Antibody variants against the Enterococcus SufBD protein

The antibody Fv studied here covers a mostly helical surface of the SufBD protein from Enterococcus. Nonpolar proline, valine, methionine and leucine side chains lie there among serines, acidic residues and many lysines and arginines.

Target sequence, possibly a single domain: MEDLFELLTAKDTKEAMTAFKQLEVEASTAPIYADDLASFLPALNTSRSCGRGRTFKFFMINARWDSQKFIETHLEEILAVLDDSKAPVVRQCIPYLAHLAQAKPELVPTIKTKLANLDLSQYKESMRSLIERDSAKLLAEID

Starting antibody: VH: DVQLKQSGPGLVQPSQSLSITCTVSGFSLTSNNVHWVRQSPGKGLEWLGVIYSRGNTDYNAAFISRLTISKDNSKSQVFFKMNSLQANDTGIYYCGRESEDAGLDYWGQGTSVTVSS VL: DIQMTQTTSSLSASLGDRVTISCRASQDIWDEFNWYQQKPDGTVKLLIYYTDKLQSGVPSRFSGSGSGTDYSLTISNLEQEDIATYFCQQIEDVPWTFGGGTKLEIK

Co-folded model of the target and the binder:
């Protein structure tokens, strides 16, 4: 869907963020976009950091509907968003891993390994400190 | 219970140093960051700096030449020292704990500092 | 440094009113944004963290919203105890910076 691809890759406008919030509500109850996951994989590499993060969140909220294991097949590429140079993107994305853990509990060890291996030295100390606590909060939630 | 208790009010003469001790309880300085913020009539709330759980610091560039933040983990104390005070440094100085969710969820009672002219 | 602007420095409202306080950042702060309440006695309390998350013990009549550069705090049923000055804060970068404050009075 062209409108969804534009939403995922768009600048963080009030309109885009409202639309994404509505998407999250819809995905909580129905597999509206589950058959189209492959179409949005290229959005993980969009030039806007907010777009990369939003695309990661899209895959996380649809994890419960991914019966064909698309996410598992591309997991390394999807989780690579957590290595983003923009610390706020990483901070926004870490909590969404709860959706993946709930939908696919067998991936919890992989999630833990990814978080343990983040290169936090690339971030300024204030953001490194925050990412460490976001990770700890998520790990406590999924155990 | 989480508490941050600061040393009492200060009257400081111009060019002298300000020292404040923030004694914490209910949490460990080895796993928590502590920030310093001041409030003045002319400038409102200003962030001064932070000491991280690991012991390293960040300072507001406007204060870095005259501000030192340190701590003693075993005594649960954070130390604030600012040199060369002038009249516009008059205000209330707070220590605050950085929460897991990245705000200052607990504040000290404040140390009122007056730099006499 | 990231500048936080609260253009309304003082606001008067009646008990039971719905009040909205605005704050604008000089650049995108990625929802790294908090609200604080300072009571007349000088005590400061975290109200909202991460744009819209309610701190423990804060009444549900408080809510936060916003994104990018534009953020707001809403009080949906103003009570006498809400007389205070409200400060916004960004934590995206050091120095952490605060807005100039919005003083709320009941009239």
């Amino acid at each position: 869907m062209e409108d969804l691809f534009e939403l995922l890759t768009a600048k963080d406008t009030k309109e885009a963020m409202t639309a994404f919030k509505q998407l999250e509500v819809e995905a909580s109850t129905a597999p509206i976009y589950a058959d189209d996951l492959a179409s949005f994989l290229p959005a993980l590499n969009t030039s806007r950091s907010c777009g990369r993060g939003r695309t990661f969140k899209f895959f996380m909220i649809n994890a419960r509907w991914d019966s064909q294991k698309f996410i598992e097949t591309h997991l390394e590429e999807i989780l690579a968003v957590l290595d983003d140079s923009k610390a706020p993107v990483v901070r926004q994305c870490i909590p969404y891993l709860a959706h993946l853990a709930q939908a696919k509990p067998e991936l919890v060890p992989t999630i833990k390994t990814k978080l343990a291996n983040l290169d936090l030295s690339q971030y300024k100390e204030s953001m490194r400190s925050l990412i460490e606590r976001d990770s700890a909060k998520l790990l406590a939630e999924i155990d | 219970d989480v508490q941050l208790k600061q040393s009492g009010p200060g009257l400081v003469q111009p060019s002298q140093s300000l020292s404040i001790t923030c004694t914490v309880s209910g949490f460990s300085l080895t796993s928590n960051n502590v920030h310093w913020v001041r409030q003045s009539p002319g400038k409102g709330l200003e962030w001064l700096g932070v000491i991280y759980s690991r012991g390293n610091t960040d300072y507001n560039a406007a204060f870095i030449s005259r501000l030192t933040i340190s701590k003693d983990n075993s005594k649960s104390q954070v130390f604030f020292k600012m040199n060369s005070l002038q009249a516009n440094d008059t205000g209330i100085y707070y220590c605050g704990r950085e929460s897991e969710d990245a705000g200052l969820d607990y504040w000290g009672q404040g140390t009122s500092v007056t730099v006499s002219s | 440094d990231i500048q936080m602007t609260q253009t309304t420095s003082s606001l008067s409202a009646s008990l039971g009113d719905r009040v909205t306080i605005s704050c604008r950042a000089s650049q995108d702060i990625w929802d790294e944004f908090n609200w604080y309440q300072q009571k007349p006695d000088g005590t400061v309390k975290l109200l909202i963290y991460y744009t819209d998350k309610l701190q423990s013990g804060v009444p549900s009549r408080f809510s936060g919203s916003g994104s990018g550069t534009d953020y707001s705090l809403t009080i949906s049923n103003l009570e006498q105890e809400d007389i205070a000055t409200y400060f916004c804060q960004q934590i995206e970068d050091v120095p952490w910076t605060f807005g100039g404050g919005t003083k709320l009075e009941i009239k």

The prefixes H: and L: mark the antibody's heavy and light chains, and unprefixed residues belong to the target. Numbering runs sequentially along each chain. All structures and outcomes here are computed predictions, plausible but unconfirmed by experiment. Each mutant is made from the running best, initially the starting antibody, and compared with it.

1. Q: H:D58 lightly brushes E125 and S126, and L:I91 grazes R91, M127 and L130. L:E92 rests on P88 and makes a backbone hydrogen bond to K124. How do H:D58N, L:I91M and L:E92F fare together? A: The mutant comes out behind in the prediction. It has no reliable placement on the target, so there are no new contacts to show which mutation is responsible.

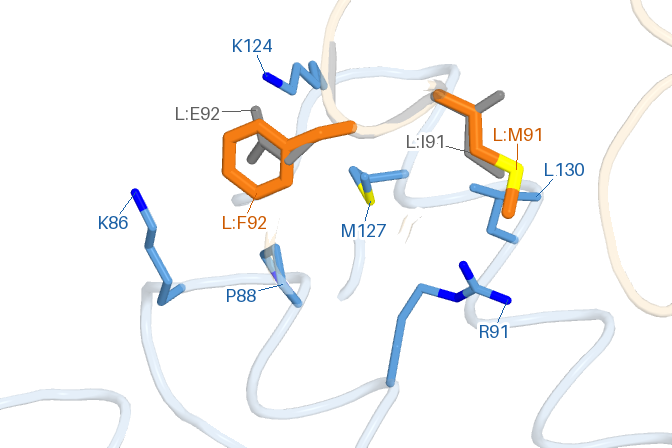
L:E92F and L:I91M are overlaid on the earlier pose near P88, R91 and K124, with old side chains gray, new ones orange and target residues blue. Each close-up shows one of several predicted models, with close polar atoms joined by dashes; the text counts only contacts that most of the models share.

2. Q: H:R54 forms salt bridges with E125 and E132, close to the like-charged R128. L:W30 lies against S49, C50, K86, P88 and V89, while L:Y49 has no consistent contact. What follows from H:R54E, L:W30K and L:Y49D? A: The prediction puts this combination behind, and its binding mode is uncertain. Losing the broad tryptophan ring and pointing an acid at target acids are both plausible costs, though neither is tested alone.

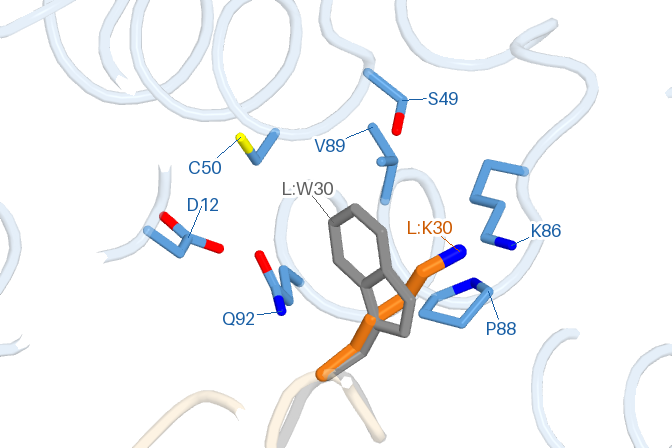
L:W30K is overlaid on the earlier pose beside S49, C50, K86, P88 and V89.

3. Q: H:N33 hydrogen-bonds to S129, L:E32 pairs with R91 and leans on M127, and L:I91 only skims the target. What happens with H:N33W, L:E32W and L:I91L? A: They come out behind, with no dependable modelled complex. The bulky tryptophans may crowd places where smaller polar groups find partners, but the mutations cannot be judged separately.

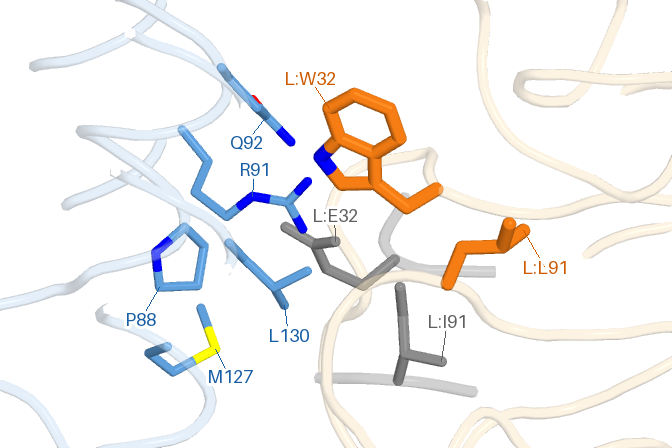
L:E32W and L:I91L appear with R91, M127 and L130.

4. Q: H:E98 holds R133 through a salt bridge and a backbone hydrogen bond. What does H:E98R do? A: It falls behind in the prediction. No clear pose emerges, and the likely reason is that an attraction to R133 becomes a repulsion between arginines.

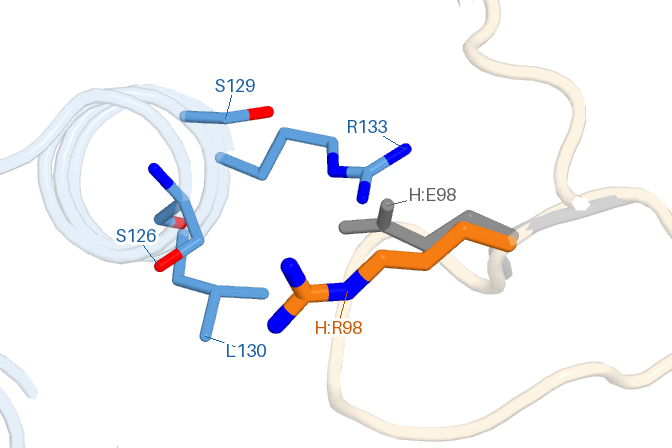
H:E98R is overlaid on the earlier pose near S129, L130 and R133.

5. Q: H:E100 just reaches R133, L:D31 brushes M17 and Q92, and L:E92 contacts P88 and K124. Where do H:E100D, L:D31L and L:E92L leave the design? A: It comes out ahead in the prediction and becomes the running best, carrying all three mutations forward. H:D100 forms a salt bridge with R133, and L:L31 settles against M17. L:L92 keeps the P88 contact but lacks the hydrogen bond to K124. The shorter acid may meet the arginine at a better angle, and leucines suit nonpolar neighbours, but the credit belongs to the set.

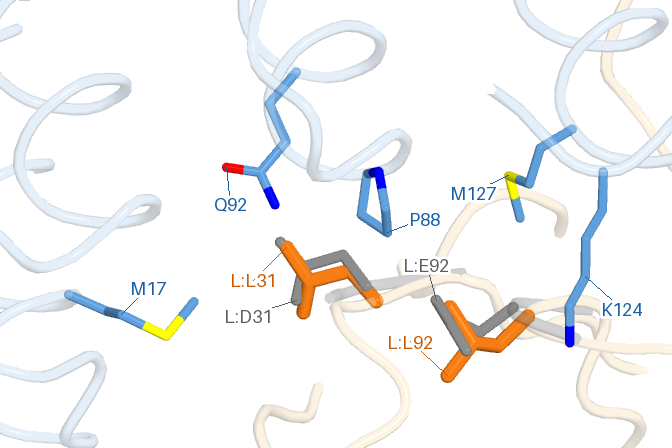
L:E92L and L:D31L appear with M17, P88, Q92 and K124.

6. Q: H:S99, in CDR-H3, hydrogen-bonds to R133 through its backbone. How does H:S99L compare? A: This mutant lands far behind and cannot be placed with confidence. Leucine has the same backbone groups, so its bulk may instead disturb the loop shape that presents them.

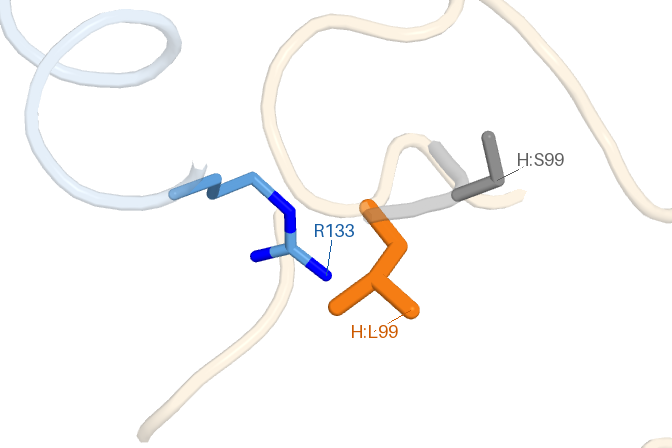
H:S99L is overlaid on the earlier pose beside R133.

7. Q: L:V94, in CDR-L3, makes only glancing contact with S126. What is the effect of L:V94L? A: The prediction leaves it far behind, without a settled pose. So faint an original contact does not explain so large a drop.

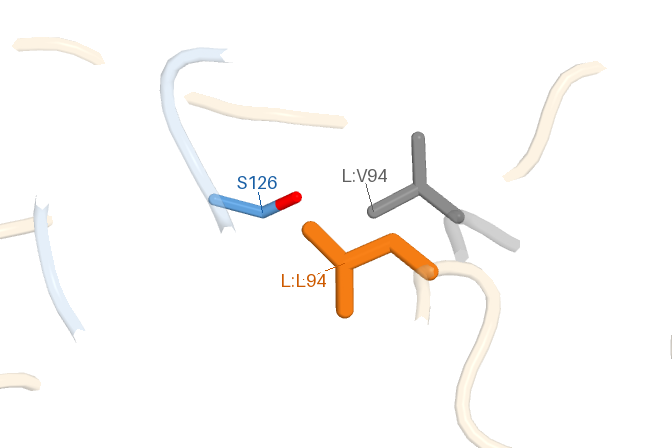
L:V94L appears beside S126.

8. Q: H:N33 bonds to S129, H:R54 pairs with E125 and E132, and L:L31 sits against M17. What comes of H:N33H, H:R54S and L:L31N? A: Together they come out far behind, and the modelled interface is unreliable. A hydrogen bond, charge pairing and a nonpolar contact are all at risk, and any of them could matter.

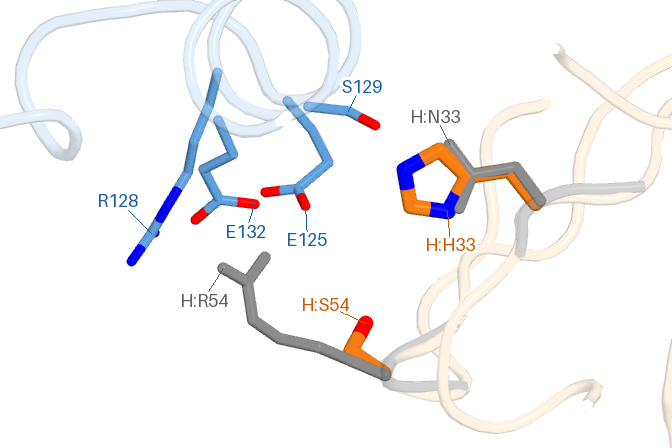
H:R54S and H:N33H are overlaid on the earlier pose near E125, R128, S129 and E132.

9. Q: With the backbone of H:S99 bonded to R133, how does H:S99E fare? A: It ends up far behind in the prediction, with no trustworthy placement. An acid might seem suited to the nearby arginine, but the shared result for glutamate and leucine suggests that this position needs a small side chain.

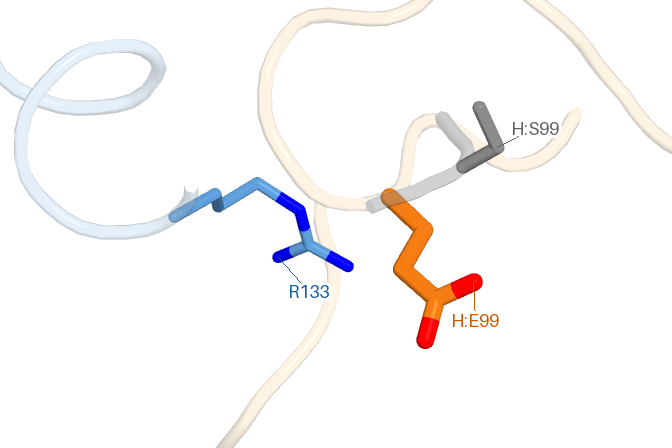
H:S99E is overlaid on the earlier pose beside R133.

10. Q: L:L92, in CDR-L3, rests on P88. What does L:L92S do? A: The serine mutant comes out far behind. Its contacts are unresolved, but serine is probably too short to cover the proline ring as leucine and the original glutamate do.

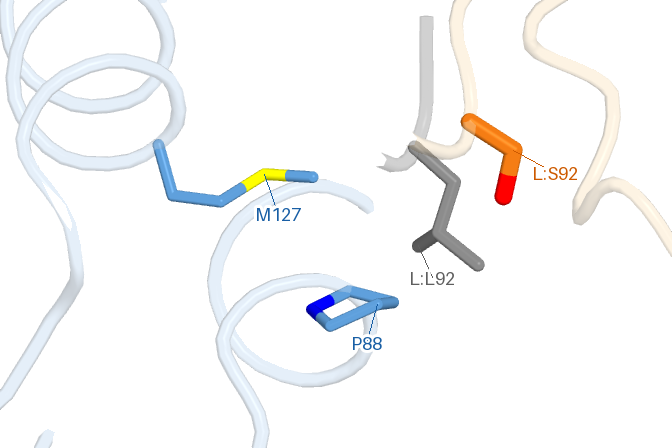
L:L92S appears with P88 and M127.

11. Q: H:N33 bonds to S129, H:D100 pairs with R133, and L:L92 contacts P88. How do H:N33Q, H:D100A and L:L92H compare? A: The prediction places them far behind and gives no firm pose. Alanine cannot keep the salt bridge, though the longer amide and the polar ring may also contribute.

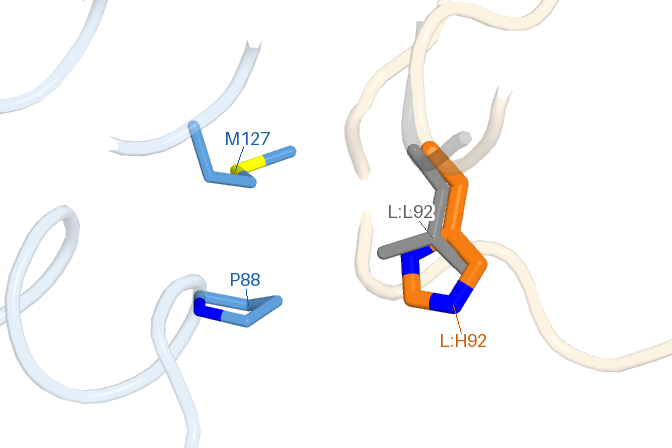
L:L92H is overlaid on the earlier pose near P88 and M127.

12. Q: L:Y50, in CDR-L2, grazes P88, R91 and Q92. What follows from L:Y50Q? A: It comes out ahead and is kept in the new running best. L:Q50 only brushes R91. Elsewhere, L:S67 gains contact with T13, while L:W30 loses C50 and regains a backbone hydrogen bond to Q92 seen in the starting antibody. Removing a little-used ring may let the light chain settle differently.

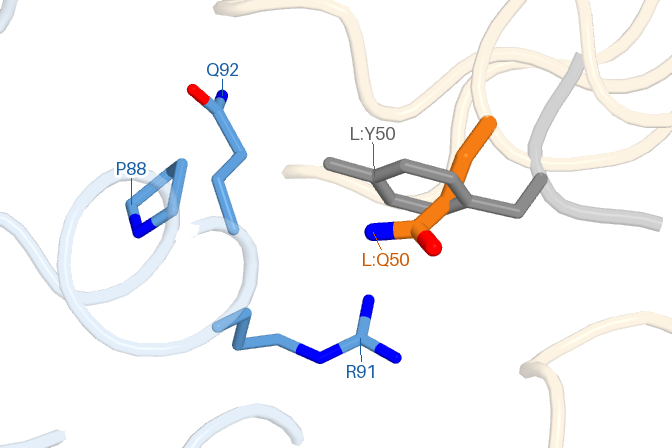
L:Y50Q appears with P88, R91 and Q92.

13. Q: H:Y52, in CDR-H2, lies across E125, S126 and S129 and hydrogen-bonds to the backbone of S126. What happens with H:Y52K? A: The mutant drops far behind in the prediction, its position on the target uncertain. A flexible lysine probably cannot replace the flat ring and its hydroxyl, even with E125 nearby.

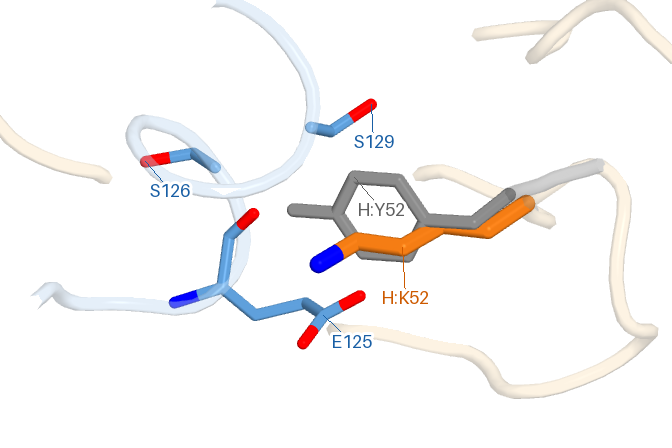
H:Y52K is overlaid on the earlier pose beside E125, S126 and S129.

14. Q: L:L92 still sits against P88. How does L:L92W fare? A: Tryptophan comes out far behind, with no convincing pose. It is probably too bulky: alongside the serine result, this suggests a space that fits a medium-sized side chain.

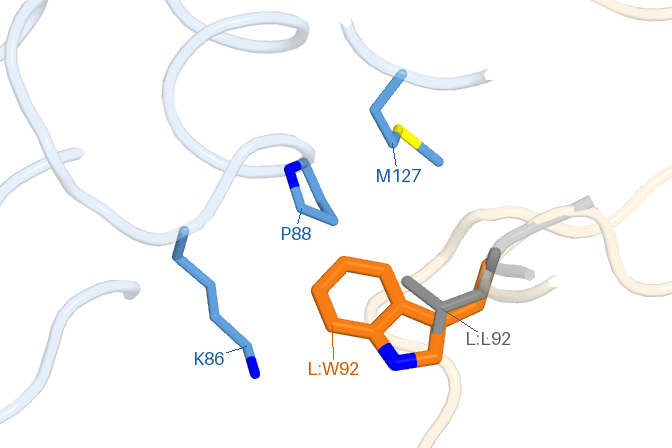
L:L92W is overlaid on the earlier pose near K86, P88 and M127.

15. Q: H:A102, in CDR-H3, leans on L130. What is the effect of H:A102G? A: The prediction puts it ahead, making it the running best. H:G102 only skims R91 and L130, but neighbouring H:D101 gains a backbone hydrogen bond to R91. H:D101 also comes near the like-charged D134, and L:S67 loses its T13 contact. Glycine may allow a loop adjustment that outweighs these costs.

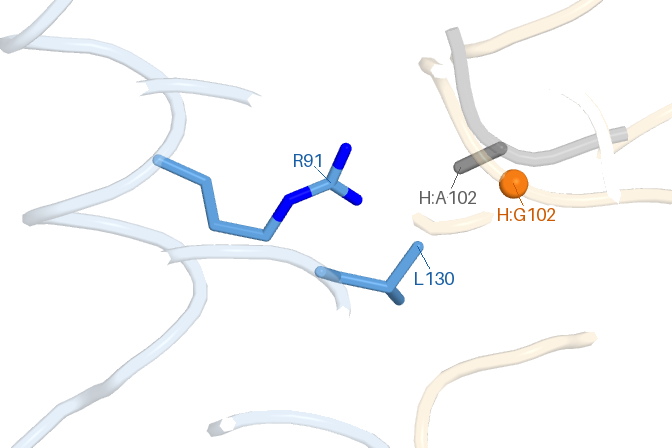
H:A102G appears with R91 and L130.

The best design overall carries H:E100D, H:A102G, L:D31L, L:Y50Q and L:E92L. It comes out far ahead of the start in the prediction, with a confidently modelled interface.

Its sequence: VH: DVQLKQSGPGLVQPSQSLSITCTVSGFSLTSNNVHWVRQSPGKGLEWLGVIYSRGNTDYNAAFISRLTISKDNSKSQVFFKMNSLQANDTGIYYCGRESDDGGLDYWGQGTSVTVSS VL: DIQMTQTTSSLSASLGDRVTISCRASQDIWLEFNWYQQKPDGTVKLLIYQTDKLQSGVPSRFSGSGSGTDYSLTISNLEQEDIATYFCQQILDVPWTFGGGTKLEIK

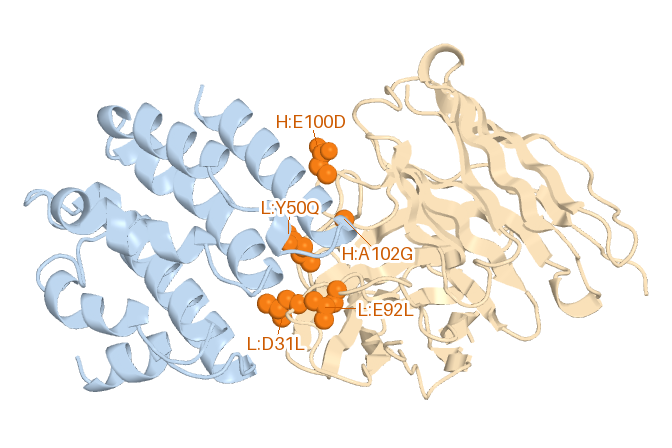
The whole final complex shows the target in pale blue and the antibody in pale orange, with side chains that differ from the start as orange spheres.

On the heavy chain, the predictions favor an acidic CDR-H3. H:D100 pairs with R133 and H:D101 with K137, while the backbones of H:E98 and H:S99 also hold R133. Small residues suit this loop, with serine at H:99 and glycine at H:102. Along the helix bearing E125 and S129, the favored design keeps the aromatic H:Y52, the positive H:R54 and the hydrogen-bonding amides H:N33 and H:N56.

On the light chain, the predictions favor nonpolar cover: L:W30 over P88 and V89, leucine at L:31 against M17, and the medium-sized leucine at L:92 against P88. Acids meet the surrounding positive charges, with L:E32 at R91, L:D52 at K21 and L:D93 at K124. Glutamine is preferred to tyrosine at L:50.

The single mutations give the clearest predicted warnings: avoid arginine at H:98, lysine at H:52, larger side chains at H:99, a very small or very bulky residue at L:92, and leucine in place of valine at L:94.